The target is late expression factor 2 from Lymantria dispar multicapsid nuclear polyhedrosis virus.

Target sequence: MTSSSCPRASLNYRPAMKASDVDPDAEYAVPLEHFDVEVSPYTVFERGGTCVRVSGRRLACLLRNGSRGESAPAPAAAAASAGQPGRKRSCKNVCFKGATSRRELERTLTARVNLPPCMTGLLRQFEIRNRGDRYRKRFVFNCYLINTTTCTACDRRCFVNAAAVLYERDEKCVREMMSLLRREDCYKPPNCSKMSQESLCFKSGACRGTNPLCNF

Starting minibinder sequence: SPNVEEFTLEEIERLMRKLKRILKDLKGFIEDVEEEIRESGDGGDRELRELLAHLKQSYRDVKSFYEMLKREERRQKRQ

The predicted pose of the binder on its target:
């Protein structure tokens, strides 16, 4: 995002802040020396590259995990032995292993997930072409898929097949999905206001939430 | 700007490793977006061109911070 689309000034991170001190709806500028922040193409750097803008929700999450900071070794044995998945509780368990066409993939997905019009709109655009003016659109759809579905049988390895089918086996597009699946945190799709600003919202009167993840 | 003179040598070296990873990721994103623009055939839409400019600026900013840390690292090692 360019600076022209960011009307609110970021709040300053303070070293003594607790997660409970954070306003989840605000934006914060966090110093890179204090946190391990994974970057995306849309990450906003502030103060000449010394800070990253994060939402309050993300900052609260970092503070809960970052009580050890970047210098504290994660207890690798504890992490391995914990075995807990990083999946969202509301994810629908769906397997894309058997999908062999875009139409079959869409049927498999819509059997478990009530796709909002903005996401079905993206699918229609991918039918026309996968690349070109589709870079942002692929990112948005991939984030939606990863946040709404999971596959416990293969630990989401079938999502690679889903991307291959969806994007006609384009290696770059499939690698984009693989990259998102490997991330420790899960990028959410933009909220509906941003979707509308980007002309990606095909809102109907039935839409009730403020984010594609919350509608339908 | 952060006061890098207050960082220990260990903190500087750790932060430099972190920034190196970020710079590598940013360069990868730049290359991906540049390829997408080339395949558009018309120089990419406005948003894609703006994303590329954003990524390049991010790279320059983070690189500048990295170089600042590198200068301070050299200064502390001379002590």
């Amino acid at each position: 995002m360019t600076s022209s689309s960011c009307p609110r000034a970021s709040l300053n991170y303070r070293p003594a802040m607790k997660a409970s001190d954070v306003d989840p709806d605000a934006e914060y500028a966090v110093p890179l020396e204090h946190f391990d922040v994974e970057v995306s193409p849309y990450t906003v750097f502030e103060r000449g590259g010394t800070c990253v803008r994060v939402s309050g929700r993300r900052l609260a999450c970092l503070l809960r995990n970052g009580s050890r900071g970047e210098s504290a070794p994660a207890p690798a044995a504890a992490a391995a032995s914990a075995g807990q998945p990083g999946r969202k509780r509301s994810c629908k368990n769906v397997c894309f292993k058997g999908a062999t066409s875009r139409r079959e993939l869409e049927r498999t997905l819509t059997a478990r997930v009530n796709l909002p019009p903005c996401m079905t709109g993206l699918l229609r655009q991918f039918e026309i072409r996968n690349r070109g003016d589709r870079y942002r659109k692929r990112f948005v759809f991939n984030c939606y898929l990863i946040n709404t579905t999971t596959c416990t049988a293969c630990d989401r390895r079938c999502f690679v097949n889903a991307a291959a089918v969806l994007y006609e086996r384009d290696e770059k597009c499939v690698r984009e999905m693989m990259s998102l699946l490997r991330r420790e945190d899960c990028y959410k799709p933009p909220n509906c206001s941003k979707m509308s600003q980007e002309s990606l919202c095909f809102k109907s009167g039935a839409c009730r939430g403020t984010n594609p993840l919350c509608n339908f | 700007s952060p006061n890098v003179e207050e960082f220990t040598l260990e903190e500087i070296e750790r932060l430099m490793r972190k920034l190196k990873r970020i710079l590598k990721d940013l360069k990868g994103f730049i290359e991906d977006v540049e390829e997408e623009i080339r395949e558009s055939g018309d120089g990419g839409d406005r948003e894609l061109r703006e994303l590329l400019a954003h990524l390049k600026q991010s790279y320059r900013d983070v690189k500048s911070f990295y170089e600042m840390l590198k200068r301070e690292e050299r200064r502390q090692k001379r002590q």

All structures and outcomes here are computed predictions, and none has been measured.

## Mutant 1

What happens when the binder takes R14K and E36W, both in helix 1?

Result: The pair is predicted to be neutral, so the starting design remains the current lead. Lys14 loses the arginine's salt bridge to target Glu70. Trp36 gives up salt bridges to target Arg138 and Lys172 and, as the binder shifts, settles against target Lys97, Val160 and Asn161. The new contacts may offset the losses.

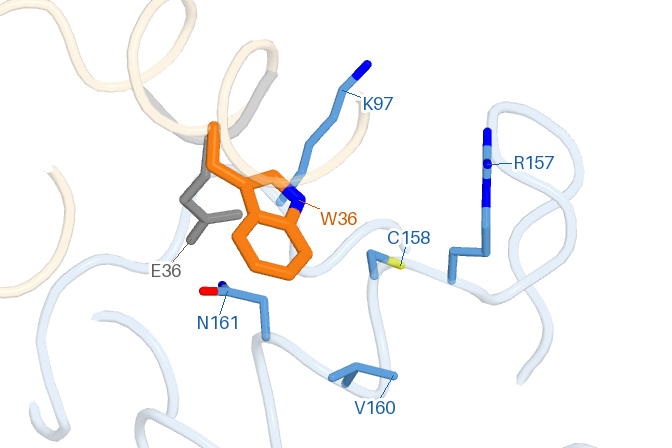
E36W near target Lys97, Val160 and Asn161, with the old binder laid onto the new pose, the old side chain gray, the new one orange and target residues blue. Each close-up shows one of several predicted models, with close polar atoms joined by dashes; the description keeps to bonds found in a majority of the models.

## Mutant 2

How does the binder fare with L15F in helix 1 and H54L in helix 2?

Result: It ranks worse. Phe15 touches target Leu32 and Glu33, just as leucine does. Leu54 cannot make the histidine's hydrogen bond to the backbone of target Thr43, and instead meets the target's N-terminus. That lost bond is a plausible cost, though neither mutation is tested alone.

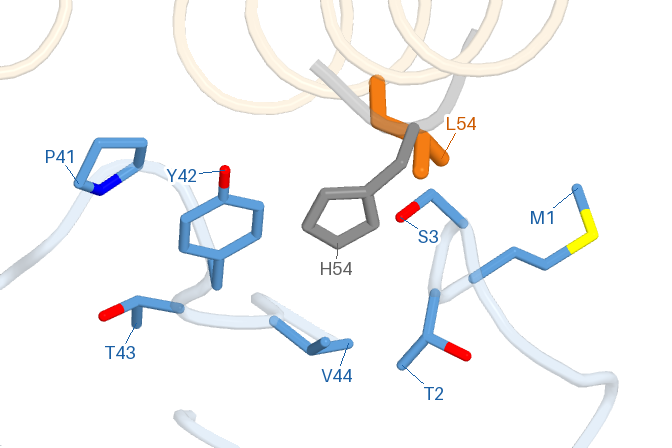
H54L with target Met1, Thr2, Ser3, Thr43 and Val44.

## Mutant 3

What comes of L15T, K18R and D25V in helix 1, plus D45S in the loop between the helices?

Result: The mutant ranks about level with the current lead and is not kept. Arg18 adds a hydrogen bond to the backbone of target Glu33, and Ser45 replaces a like-charge approach to target Asp133 with a hydrogen bond. Val25 stays against target Val39, but the smaller Thr15 loses target Leu32, so gains and losses may cancel.

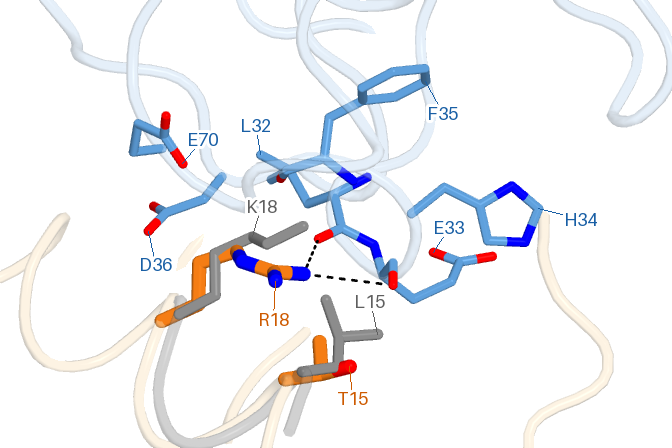
K18R and L15T beside target Leu32 through Asp36 and Glu70.

## Mutant 4

What do two aromatic mutations in helix 1, L15W and K18Y, do?

Result: The mutant probably ranks worse. Trp15 finds no new partners despite its size. Tyr18 still hydrogen-bonds to the target backbone, now at Phe35 and Val37, but has no charge to pair with target Asp36, which may account for the apparent decline.

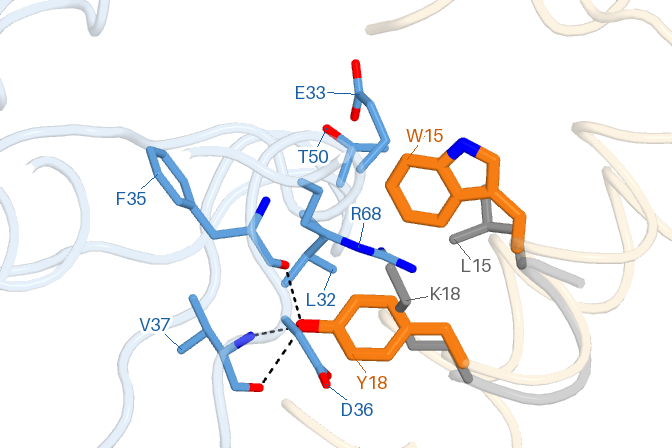
K18Y and L15W with target Leu32, Glu33, Phe35, Asp36 and Val37.

## Mutant 5

How do E39D in helix 1 and L48D in helix 2 affect the complex?

Result: They are predicted to stabilize it, and this mutant becomes the current lead. Asp39 preserves the salt bridge to target Arg131. Asp48 loses the leucine's contact with target Tyr135 and sits near the like-charged target Asp133, so the local contacts do not explain the gain. It may be indirect: binder Asp32 now rests on target Tyr135, and binder Glu36 hydrogen-bonds to the backbone of target Arg134.

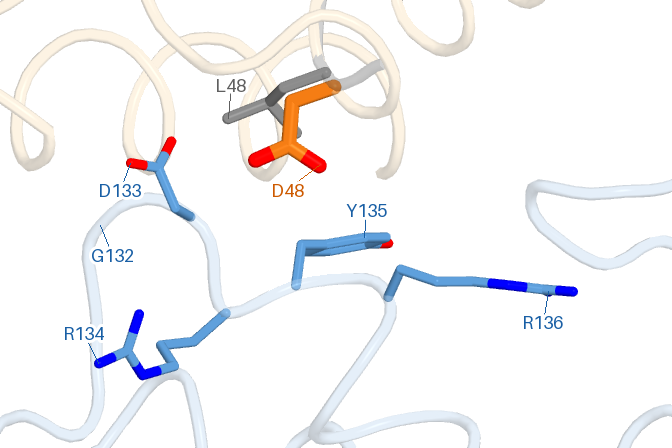
L48D beside target Gly132 through Arg136.

## Mutant 6

With Asp39 and Asp48 in the binder, what follows from E35D in helix 1 and D45N in the connecting loop?

Result: The pair is predicted to be slightly beneficial and is carried forward. Position 35 switches its salt bridge from target Arg131 to Lys172. Asn45 keeps a backbone hydrogen bond with target Asp133 and adds one from its side chain. Replacing an acid with a neutral amide likely eases repulsion there, although the two effects cannot be separated.

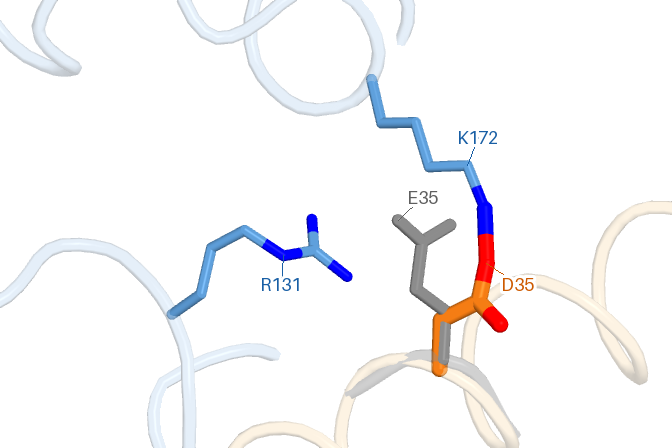
E35D with target Arg131 and Lys172.

## Mutant 7

What is the effect of two glutamates in helix 1, D32E and S40E?

Result: Predicted binding is essentially unchanged, and the current lead stays. Glu32 trades a salt bridge with target Lys172 for a backbone hydrogen bond and also bonds to target Tyr135, but it approaches the negative target Glu176. Glu40 only grazes target Gly132 and Asp133.

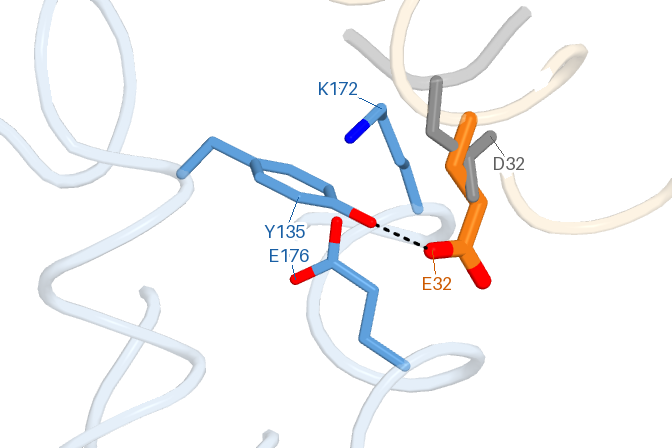
D32E with target Tyr135, Lys172 and Glu176.

## Mutant 8

Where does a mutant with L15T, K18R, F29W and D32F, all in helix 1, rank?

Result: It ranks about the same as the current lead and is set aside. Phe32 exchanges a salt bridge for packing against target Tyr135, Arg138, Lys172 and Glu176. Trp29 covers the same target stretch as phenylalanine, Val39 to Pro41. Thr15 again loses target Leu32, while Arg18 pairs with target Glu70 in place of Asp36.

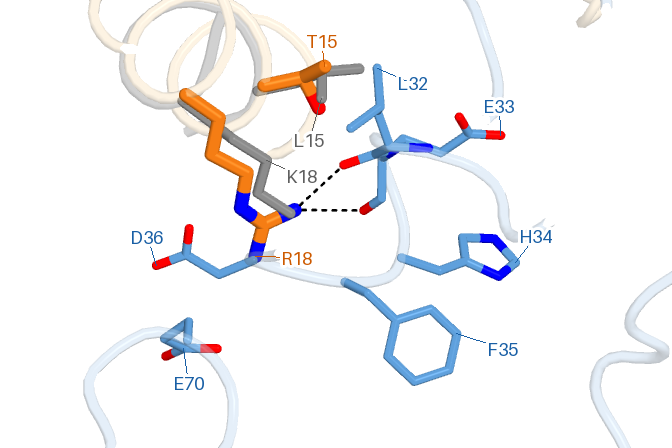
K18R and L15T near target Leu32, Glu33, Asp36 and Glu70.

## Mutant 9

What about K18R paired with G28M, further along helix 1?

Result: This combination is predicted to be neutral and is not adopted. Arg18 reproduces the lysine's backbone hydrogen bonds and its salt bridge to target Asp36, adding some packing against target Phe35. Met28 supplies a side chain where glycine has none, yet merely brushes target Arg175.

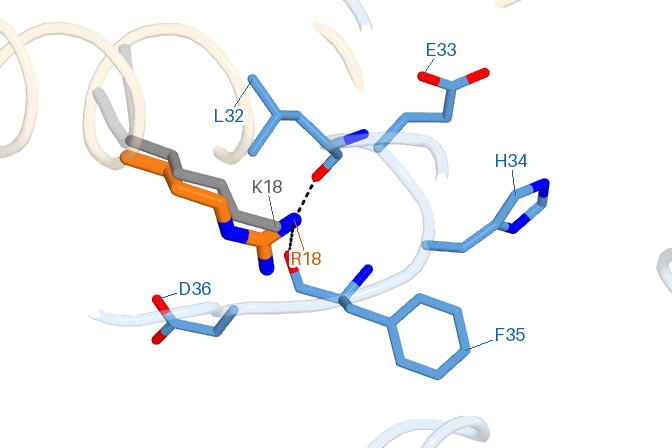
K18R alongside target Leu32 through Asp36.

## Mutant 10

And if K18R is paired with D32F instead?

Result: The mutations are predicted to diminish binding slightly. Arg18 behaves as in mutant 9, but the binder shifts, and Phe32 finds no lasting partner to replace the aspartate's salt bridge to target Lys172. Binder Asp35 loses its bridge to that lysine too. Comparison with mutant 8 suggests that the ring's fit depends on the surrounding sequence.

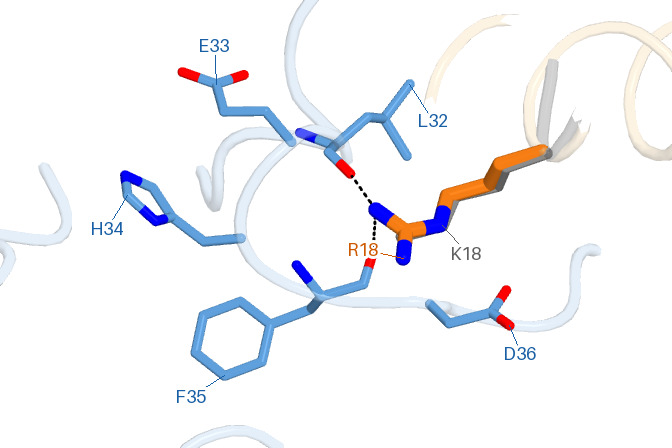
K18R with target Leu32 through Asp36, the old binder overlaid on the new pose.

## Mutant 11

What happens when two acids in helix 1 turn hydrophobic through D25V and D35W?

Result: The change is predicted to be strongly deleterious. Val25 hardly reaches target Val39. Trp35 lies against target Arg131 and Lys172 but cannot form a salt bridge, and binder Asn45 loses a hydrogen bond to target Asp133. Since D25V also appears in the neutral mutant 3, the bulky, uncharged ring in this basic patch is the likelier cause.

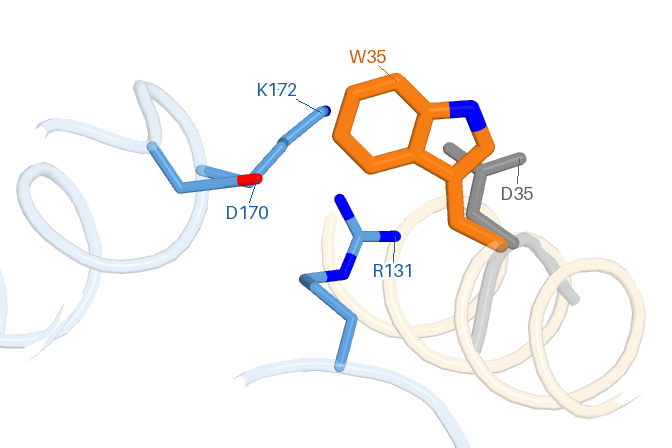
D35W with target Arg131, Asp170 and Lys172.

## Mutant 12

How does the binder respond to P2A near its N-terminus, D39E in helix 1, N45T in the connecting loop and F65Y in helix 2?

Result: The set is predicted to destabilize the complex. Ala2 still touches target Thr50, and Glu39 still pairs with target Arg131. Thr45, however, loses the asparagine's hydrogen bonds to target Asp133, and Tyr65 keeps target Thr50 but loses Gly49. Either loss could contribute.

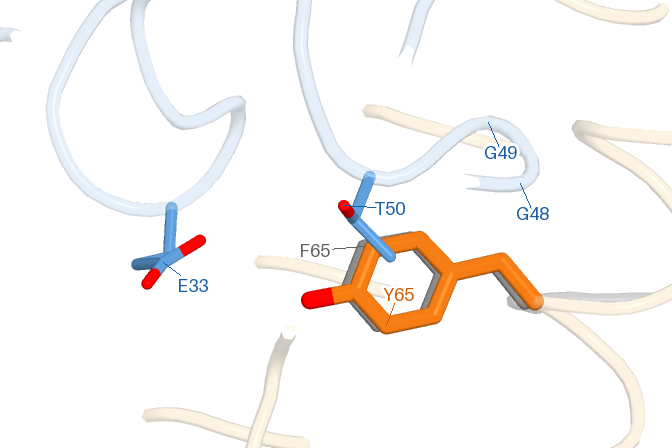
F65Y with target Glu33, Gly48, Gly49 and Thr50.

## Mutant 13

What do K18R, G28M, D32F and D35E do together in helix 1?

Result: They are predicted to boost binding, and all four enter the current lead. Met28 rests on target Ser179, while Phe32 gives up the aspartate's salt bridge to nestle among target Tyr135, Arg175, Glu176 and Ser179. The longer Glu35 lies along target Lys172 and moves its salt bridge to target Arg175. Arg18 retains the pairing with target Asp36.

The first three mutations bring no gain in mutants 9 and 10. Binder positions 28, 32 and 35 occupy successive helical turns, so they may work cooperatively against the target helix opposite.

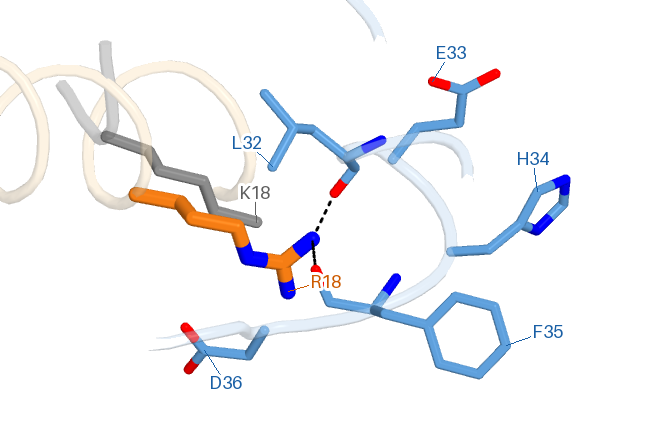
K18R next to target Leu32, Phe35 and Asp36.

## Mutant 14

How do L15H and E36Q, both in helix 1, compare with the current lead?

Result: The mutant ranks far worse. In the current lead, Glu36 forms salt bridges with target Arg131 and Arg138 and hydrogen bonds along the target backbone from Gly132 to Tyr135. Gln36 loses all of these and meets target Lys97 as the binder moves. His15 also loses target Leu32. Glutamine is close to glutamate in size, which suggests that charge holds this residue in its site.

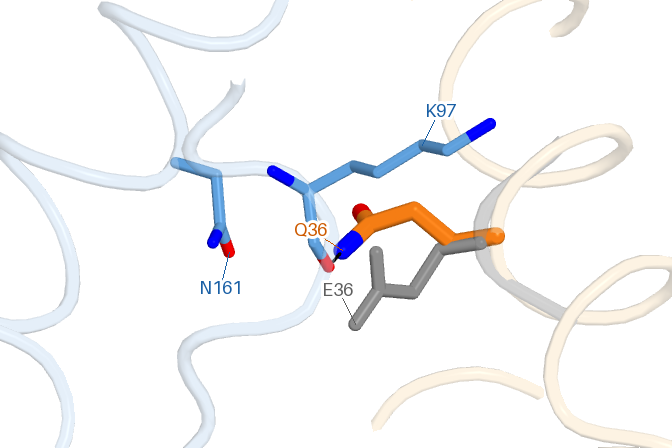
E36Q with target Lys97 and Asn161, the old binder superimposed on the new pose.

## Mutant 15

What results from F7R in the binder's N-terminal loop and R18K in helix 1?

Result: The pair is predicted to be neutral, leaving the current lead in place. Arg7 keeps the phenylalanine's contact with target Glu33 and adds a salt bridge, though binder Glu11 now sits near that same acid. Lys18 still bonds to the target backbone and Asp36, so either positive side chain seems to serve.

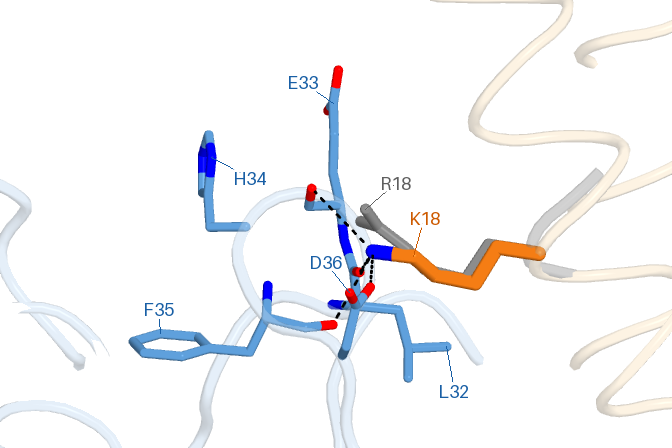
R18K beside target Leu32 through Asp36.

## Mutant 16

What is the outcome of E36W in helix 1 with E47Y in helix 2?

Result: The mutations are predicted to diminish binding greatly. The binder is displaced, and Trp36 leaves the glutamate's polar network for target Arg157, Met178, Leu181 and Arg182. Position 47 moves from target Arg136 to Ala153, Cys154 and Asp155. E36W is tolerated in mutant 1, so the penalty may reflect the richer network Glu36 now has to lose, the added E47Y, or both.

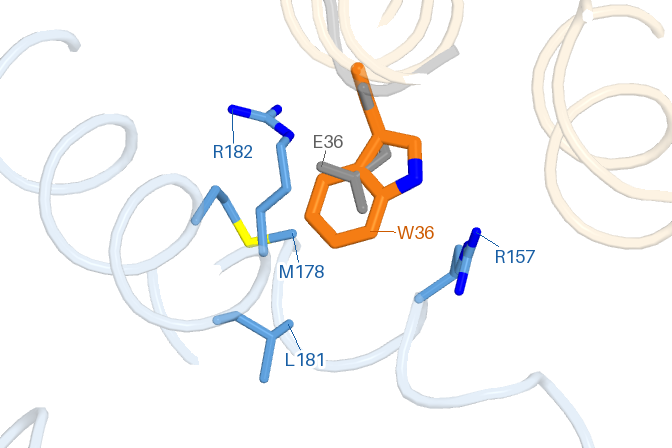
E36W with target Arg157, Met178, Leu181 and Arg182, the old binder laid onto the new pose.

## What the target wants

The best design is mutant 13, which ranks far better than the start and has a confidently predicted interface. It carries K18R, G28M, D32F, E39D, D45N and L48D, with position 35 back at glutamate.

Final sequence: SPNVEEFTLEEIERLMRRLKRILKDLKMFIEFVEEEIRDSGDGGNREDRELLAHLKQSYRDVKSFYEMLKREERRQKRQ

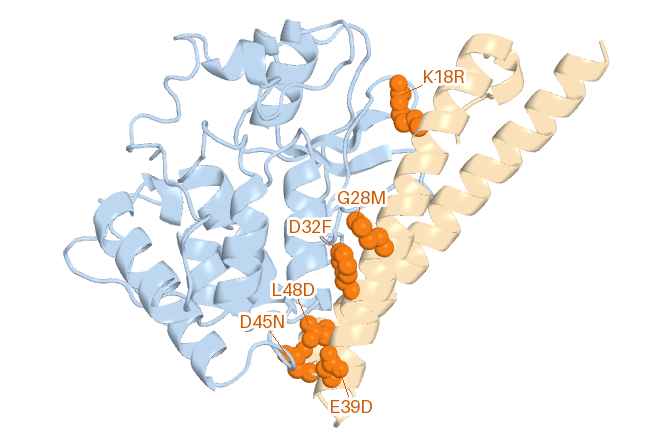
The final complex, with the target pale blue, the binder pale orange and side chains that differ from the start as orange spheres.

The predictions favor acidic side chains at binder positions 35, 36 and 39, facing target Arg131, Arg138, Lys172 and Arg175. Binder Glu36 appears to be the anchor, since every mutant that replaces it changes pose. Nearby, they favor a neutral hydrogen-bonding residue such as binder Asn45 opposite target Asp133. Binder Met28 and Phe32 add packing around target Ser179, with a predicted benefit only when introduced together with Arg18 and Glu35.

At the other end, the predictions favor lysine or arginine at binder position 18, to reach target Asp36 and the adjacent backbone. In between, binder Ile22, Leu26, Phe29, Leu55 and Val62 form a hydrophobic face over target Val39, Pro41 and Phe45, though of these only position 29 is varied. Binder His54 adds a hydrogen bond to the target backbone.

The predictions generally disfavor removing the charge at binder positions 18, 35 or 36, or giving up hydrogen bonds at 45 and 54, and extra bulk at 15 or 29 shows no benefit. Because every mutant combines mutations, each of these preferences is an inference.